Researcher: The target is a PBS lyase from Nitrospirota, possibly just one domain of it. The site is a largely helical patch bordered by loops and strands, and the binder is a 63-residue minibinder.

Target sequence: MSRYDGDSILRCPFCDSPIEEPKEIMGRFGNTFNGGGCICGAAYVYDRSGHNMGDAYVDVLSLACDGDLDKAWSMTPDEDYEILELTYNTRSHKFGREAVSRGRPSPGFVFVRLKINKDD

Starting binder: NKAEEILEELIKAIRRAARHFKRFIKRALERGEEESAKSLIRKFEKQVKYEIEIYLEKLKKNQ

How do the two fit together?

Modeller: The structures and binding effects are all computed estimates, which only experiments could confirm. Two binder helices cover the target's Y57, V58, L61 and W73, with the target's acidic D55, D59, D70 and E85 around them. Each mutant alters the binder and is compared with the template, the best design so far.

Researcher: Would I6->L be considered an affinity-maturing change?

Modeller: No, predicted affinity stays flat, so the template is unchanged. Neither residue makes a steady target contact from this spot on the first helix.

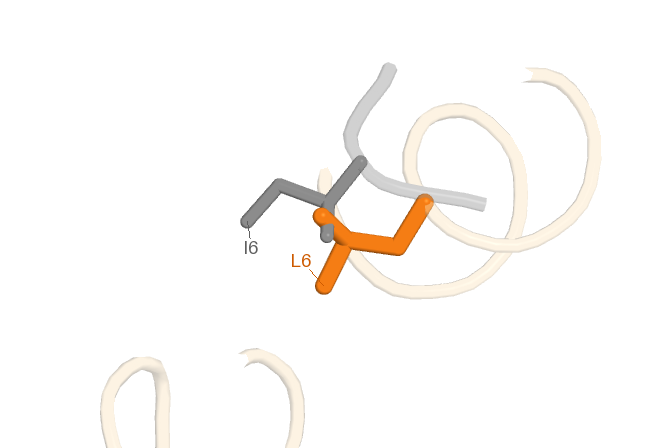
I6->L has no target residue close enough to draw; close-ups show old side chains in gray, new ones in orange and target residues in blue. Here and below, any dashes link polar atoms that lie close in one sampled model; the text goes by what most predictions agree on, which may be fewer bonds.

Researcher: If you tried L40->K/K43->L, what outcome for binding would you anticipate?

Modeller: A steep predicted decline, with no reliable bound structure. On the second helix, L40 rests against target G54 and V58, while K43 touches target F29 and pairs with target D59. The swap probably puts charge in a nonpolar spot and removes it beside an acid.

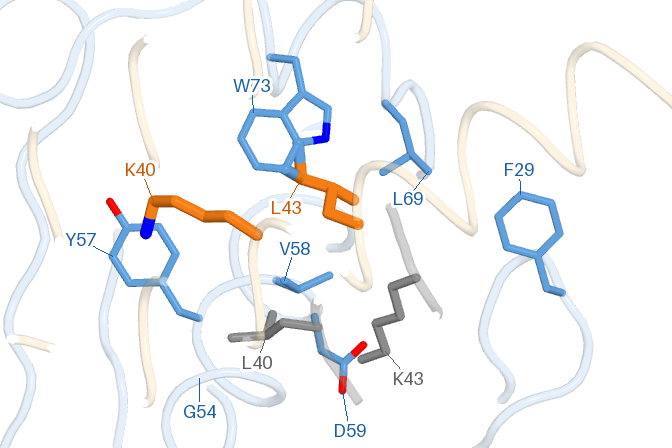
L40->K/K43->L near target F29, G54, V58 and D59.

Researcher: Is F24->R/L40->F a neutral change as far as binding goes?

Modeller: No, it's predicted to be very detrimental, and the binder cannot be placed with confidence. F24, on the first helix, covers target Y57, V58 and L61. Arginine may be too polar there, or phenylalanine too bulky at 40.

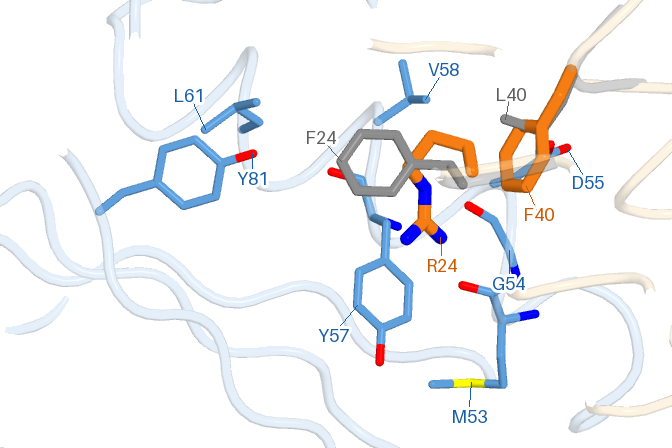
F24->R/L40->F, overlaid on the template's pose, near target G54, Y57, V58 and L61.

Researcher: Does E33->D/L40->K mature affinity?

Modeller: No, it badly erodes predicted affinity and leaves the pose uncertain. E33, in the binder's loop, hydrogen-bonds to the backbone of target G54, which a shorter aspartate might miss. L40->K recurs here, making it a suspect, though it isn't isolated.

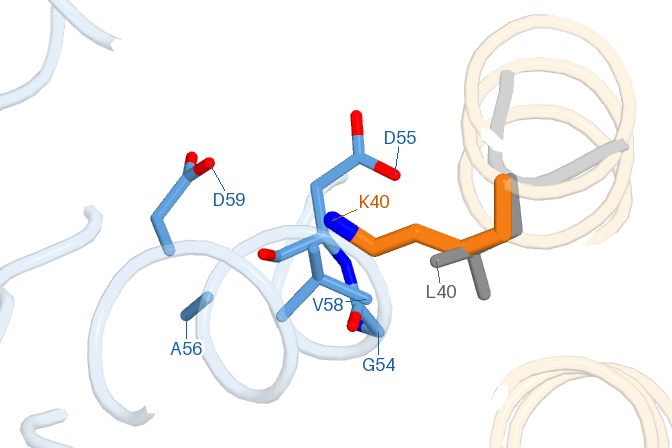
L40->K, overlaid on the template's pose, near target G54, D55 and V58.

Researcher: What would you anticipate from F21->L/E51->S?

Modeller: A decline in predicted binding. F21 reaches from the first helix to target F29, V58 and W73, whereas leucine reaches only W73. Serine withdraws the second helix's E51 from the like charge of target D70, but makes no steady contact. Lost hydrophobic coverage is a plausible cause.

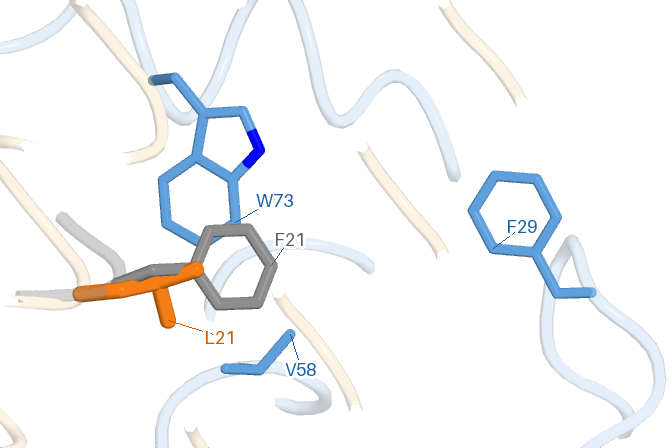
F21->L near target F29, V58 and W73.

Researcher: Is R27->M/Q47->A neutral?

Modeller: No, it's predicted to be beneficial, and this mutant becomes the template. On the first helix, methionine keeps R27's packing against target Y57 but gives up the hydrogen bond to it and the salt bridge to target E85. On the second, alanine drops Q47's hydrogen bond to target W73 and only grazes the ring. Nonpolar groups may suit these aromatic surfaces because burying them sheds water more cheaply, but neither mutation can take sole credit.

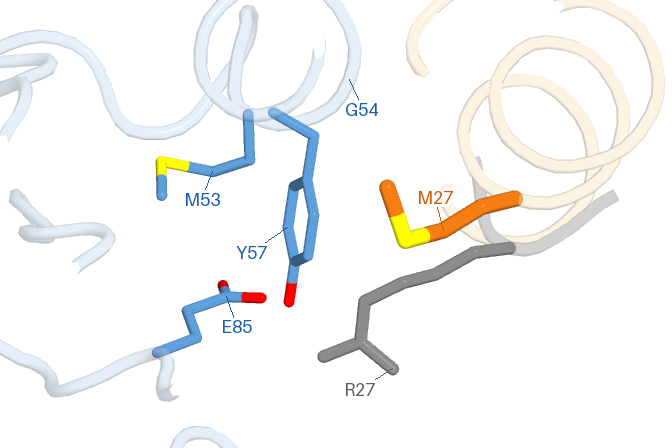
R27->M near target Y57 and E85.

Researcher: Would F24->Y/I54->K count as affinity-maturing?

Modeller: No, computed affinity stays flat, and the template stands. Tyrosine keeps target Y57 and V58, trading contact with L61 for a hydrogen bond to target Y81. The binder's I54 only brushes target D70; lysine forms a salt bridge with it, but binder R16 loses its own. The exchanges may cancel.

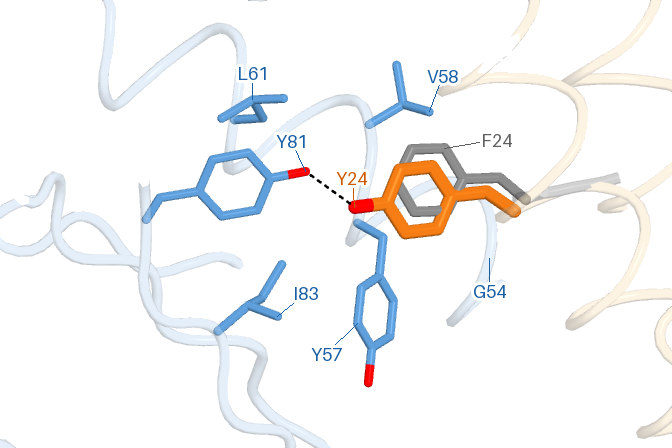
F24->Y near target Y57, V58, L61 and Y81.

Researcher: And what would you expect of L40->A/E51->S?

Modeller: A large predicted decline. Leucine lies across target G54, D55 and V58, while alanine hardly reaches D55, probably leaving a gap. Serine also gives up E51's contact with target D70. Both mutants carrying E51->S fare poorly in the predictions, so it may share the blame.

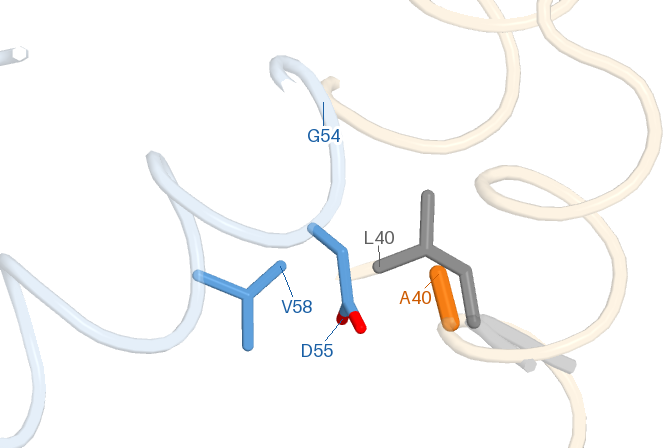
L40->A near target G54, D55 and V58.

Researcher: Is E33->M/K43->R neutral for binding?

Modeller: No, it's strongly detrimental in the model. E33 touches target H51 and hydrogen-bonds to the backbone of target M53 and G54. Methionine cannot replace those bonds and lies against target M53, E85 and V100. Arginine keeps the salt bridges to target D55 and D59 while moving from F29 to V58, so the loop mutation looks the likelier cause.

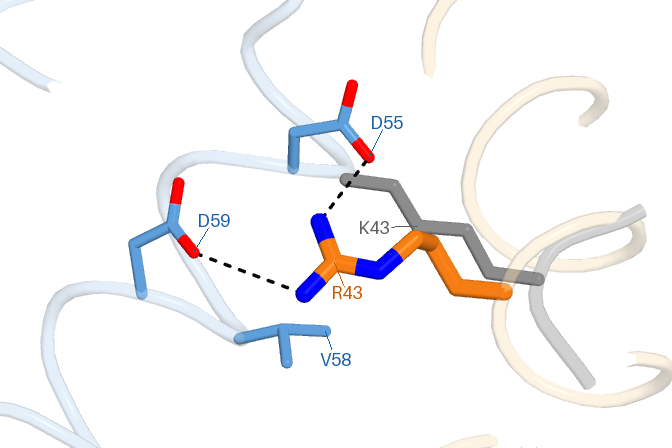
K43->R near target D55, V58 and D59, with the old binder overlaid on the new pose.

Researcher: Would K43->N/E51->I mature affinity?

Modeller: No, predicted affinity erodes sharply. Asparagine hydrogen-bonds to target D55 and touches V58, but the salt bridges to target D55 and D59 are gone. Isoleucine leaves target D70 for W73. I'd suspect the missing positive charge beside that acidic pair.

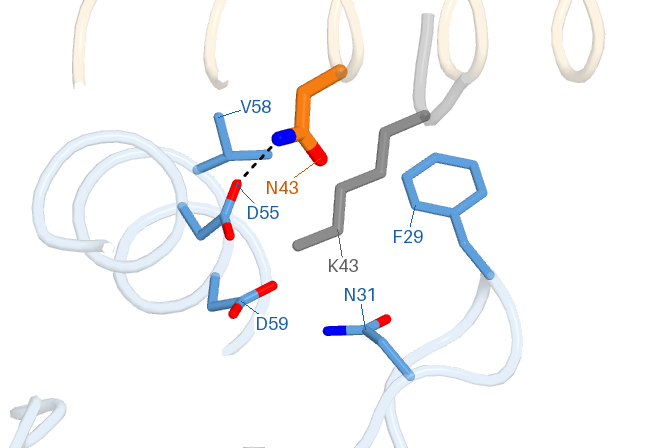
K43->N near target D55, V58 and D59.

Researcher: What outcome would you anticipate for S36->D/K43->R?

Modeller: A predicted improvement, giving a new template. S36, early in the second helix, hydrogen-bonds to target D55. Aspartate touches target H51 and N52 and bonds to the backbone of G54 and D55. Those residues lie at the start of a target helix, where free backbone NH groups welcome a carboxylate, perhaps outweighing repulsion from D55. Arginine again bridges target D55 and D59 and touches V58. Since K43->R also accompanies E33->M, its effect is hard to separate from its partner's.

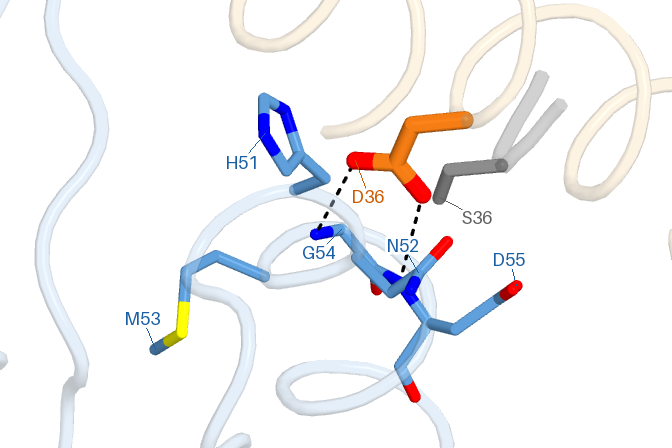
S36->D near target H51, N52, G54 and D55.

Researcher: Is H20->M/F24->H a neutral change?

Modeller: Yes, it's predicted to be neutral, and isn't kept. H20, on the first helix, touches target W73 and P77 and hydrogen-bonds to target Y81 and the M75 backbone. Methionine exchanges that for packing on target V58 and W73. Histidine at 24 retains target Y57 and V58 but loses L61, so a gain may be offsetting a loss.

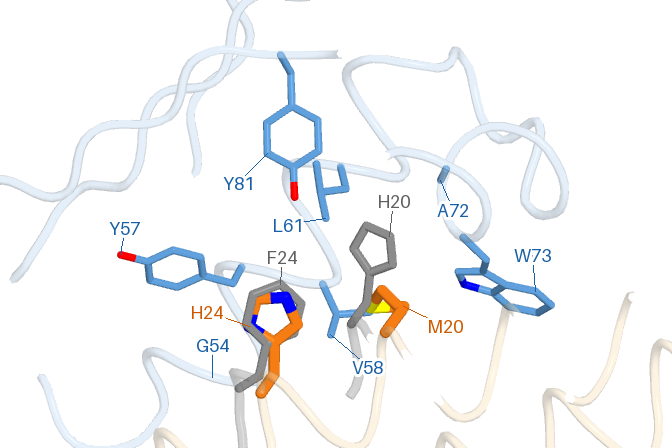
H20->M/F24->H near target Y57, V58, L61 and W73.

Researcher: Would H20->F alone be affinity-maturing?

Modeller: Yes, it matures predicted affinity and joins the template. Phenylalanine gives up histidine's hydrogen bonds and settles among target V58, L61, A72 and W73. With only one mutation involved, the gain belongs to this position. Filling that hydrophobic pocket appears to be worth more than polar bonds at its rim.

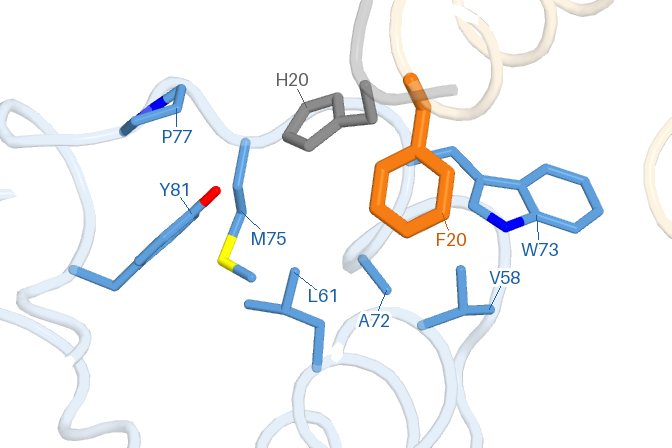
H20->F near target V58, L61, A72 and W73.

Researcher: If you tried E51->I alone, what would you expect?

Modeller: Essentially no predicted change, so E51 stays. Both side chains touch target W73, and removing the like charge near target D70 brings no clear benefit. This points further to K43->N as the problem in the earlier pair, although the template differs.

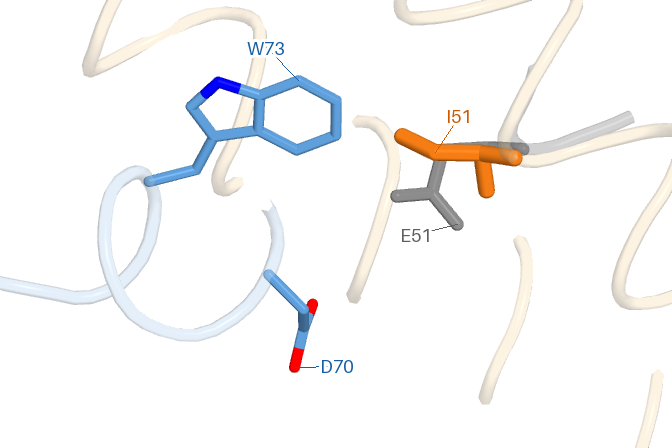
E51->I near target D70 and W73.

Researcher: Is S39->A/R43->E neutral?

Modeller: No, it's predicted to be severely detrimental, with no trustworthy pose. Alanine cannot make the hydrogen bond from S39, on the second helix, to target D55. Glutamate puts a negative charge where arginine pairs with target D55 and D59, probably turning attraction into repulsion.

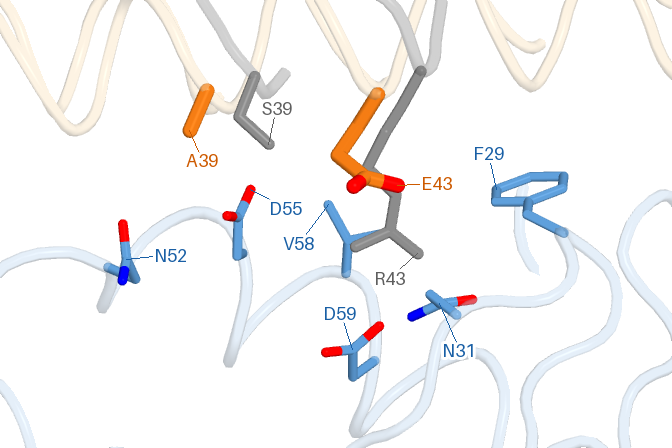
S39->A/R43->E near target D55, V58 and D59.

Researcher: Would E33->Q be considered affinity-maturing?

Modeller: No, it erodes predicted affinity and is set aside. Glutamate rests against target H51 and hydrogen-bonds to it, whereas glutamine only skims target G50, H51 and P105. The two are nearly the same size, which suggests that the carboxylate itself holds the loop in place.

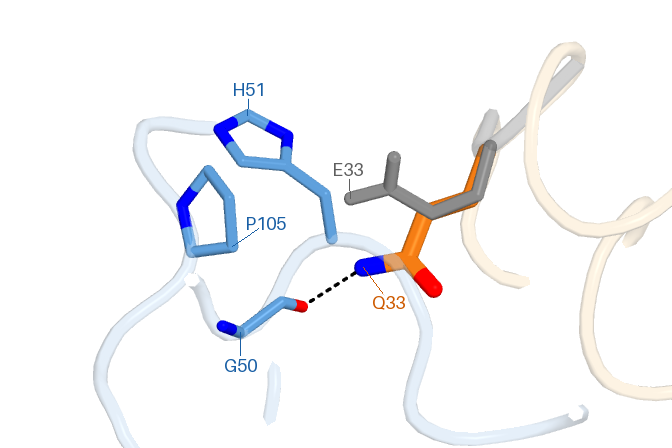
E33->Q near target G50, H51 and P105.

Researcher: What would you anticipate from D36->Y?

Modeller: A major predicted decline, leaving the binding mode unresolved. Aspartate tucks against target N52 and bonds to the backbone of G54 and D55. A tyrosine ring is probably too large to fit where serine and aspartate both can.

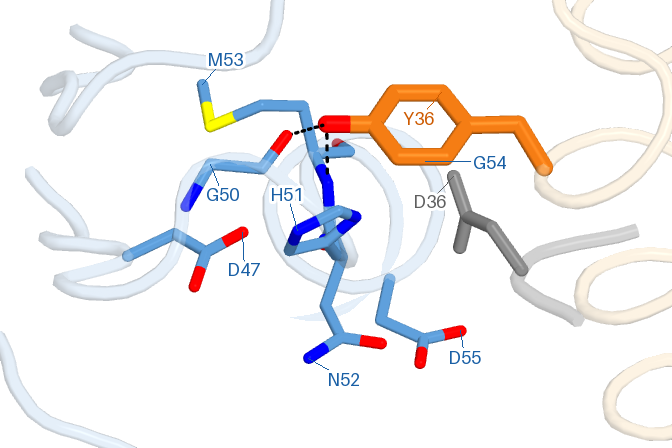
D36->Y near target N52, G54 and D55.

Researcher: Is F20->M/L40->H neutral as far as binding goes?

Modeller: No, it's highly detrimental in the prediction, and no dependable pose emerges. Methionine removes the ring from the pocket by target L61 and W73, while histidine puts a polar ring where leucine meets target G54 and D55. Methionine at 20 is tolerated alongside F24->H, so I lean toward blaming L40->H.

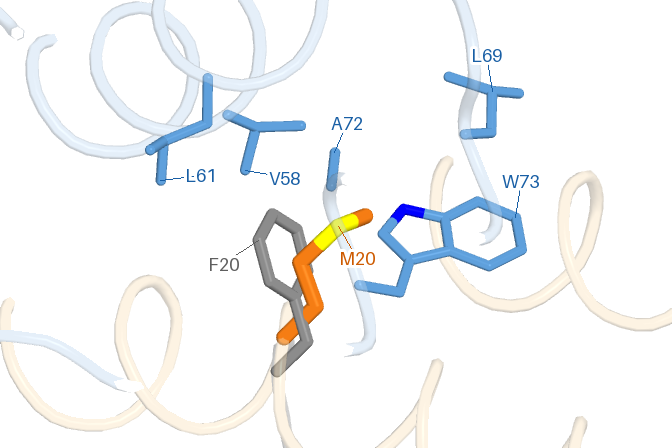
F20->M, overlaid on the template's pose, near target V58, L61, A72 and W73.

Researcher: Would R23->I/R43->Y mature affinity?

Modeller: No, computed affinity erodes greatly. On the first helix, isoleucine touches target P77 just as R23 does. Tyrosine spreads over target F29, D55, V58 and D59 and hydrogen-bonds to D59, but both salt bridges disappear, and binder E33 loses target H51. Extra packing apparently cannot replace the charge at 43.

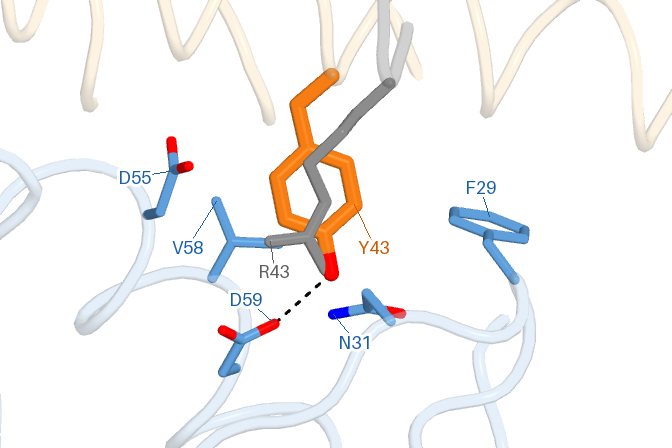
R43->Y near target F29, D55, V58 and D59.

Researcher: Which design comes out best overall?

Modeller: The template carrying H20->F/R27->M/S36->D/K43->R/Q47->A. It is predicted to bind far better than the starting design, and its interface is modelled with confidence.

Final binder: NKAEEILEELIKAIRRAARFFKRFIKMALERGEEEDAKSLIRRFEKAVKYEIEIYLEKLKKNQ

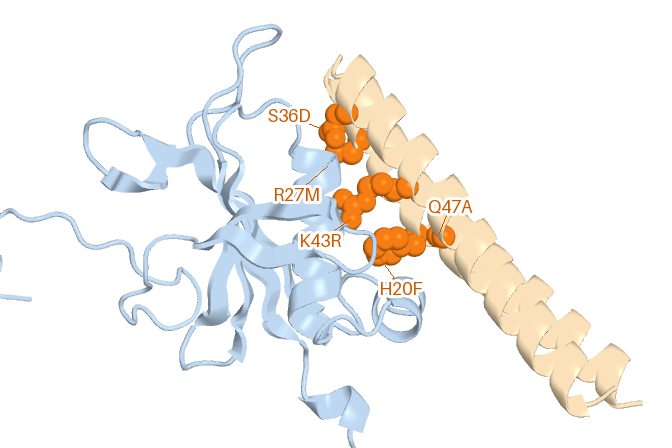
The whole final complex, with the target in pale blue, the binder in pale orange and side chains that differ from the start as orange spheres.

Researcher: So what does this target want from a binder?

Modeller: The predictions favor a hydrophobic center, with binder F20, F21 and F24 covering target Y57, V58, L61 and W73. Phenylalanine at 20 has the clearest support, while 24 accepts tyrosine or histidine in the pairs tried. Binder M27 against target Y57 and a small A47 against target W73 are favored together. Leucine looks well suited to 40, since every mutant replacing it fares much worse, though each has another mutation too.

Around that center, they favor a positive residue at binder position 43 facing target D55 and D59, aspartate at 36 against the backbone of target G54 and D55, and glutamate at 33 beside target H51. They argue against a neutral or acidic residue at 43, bulk at 36, loss of the carboxylate at 33, and charged, tiny or ring-shaped side chains at 40.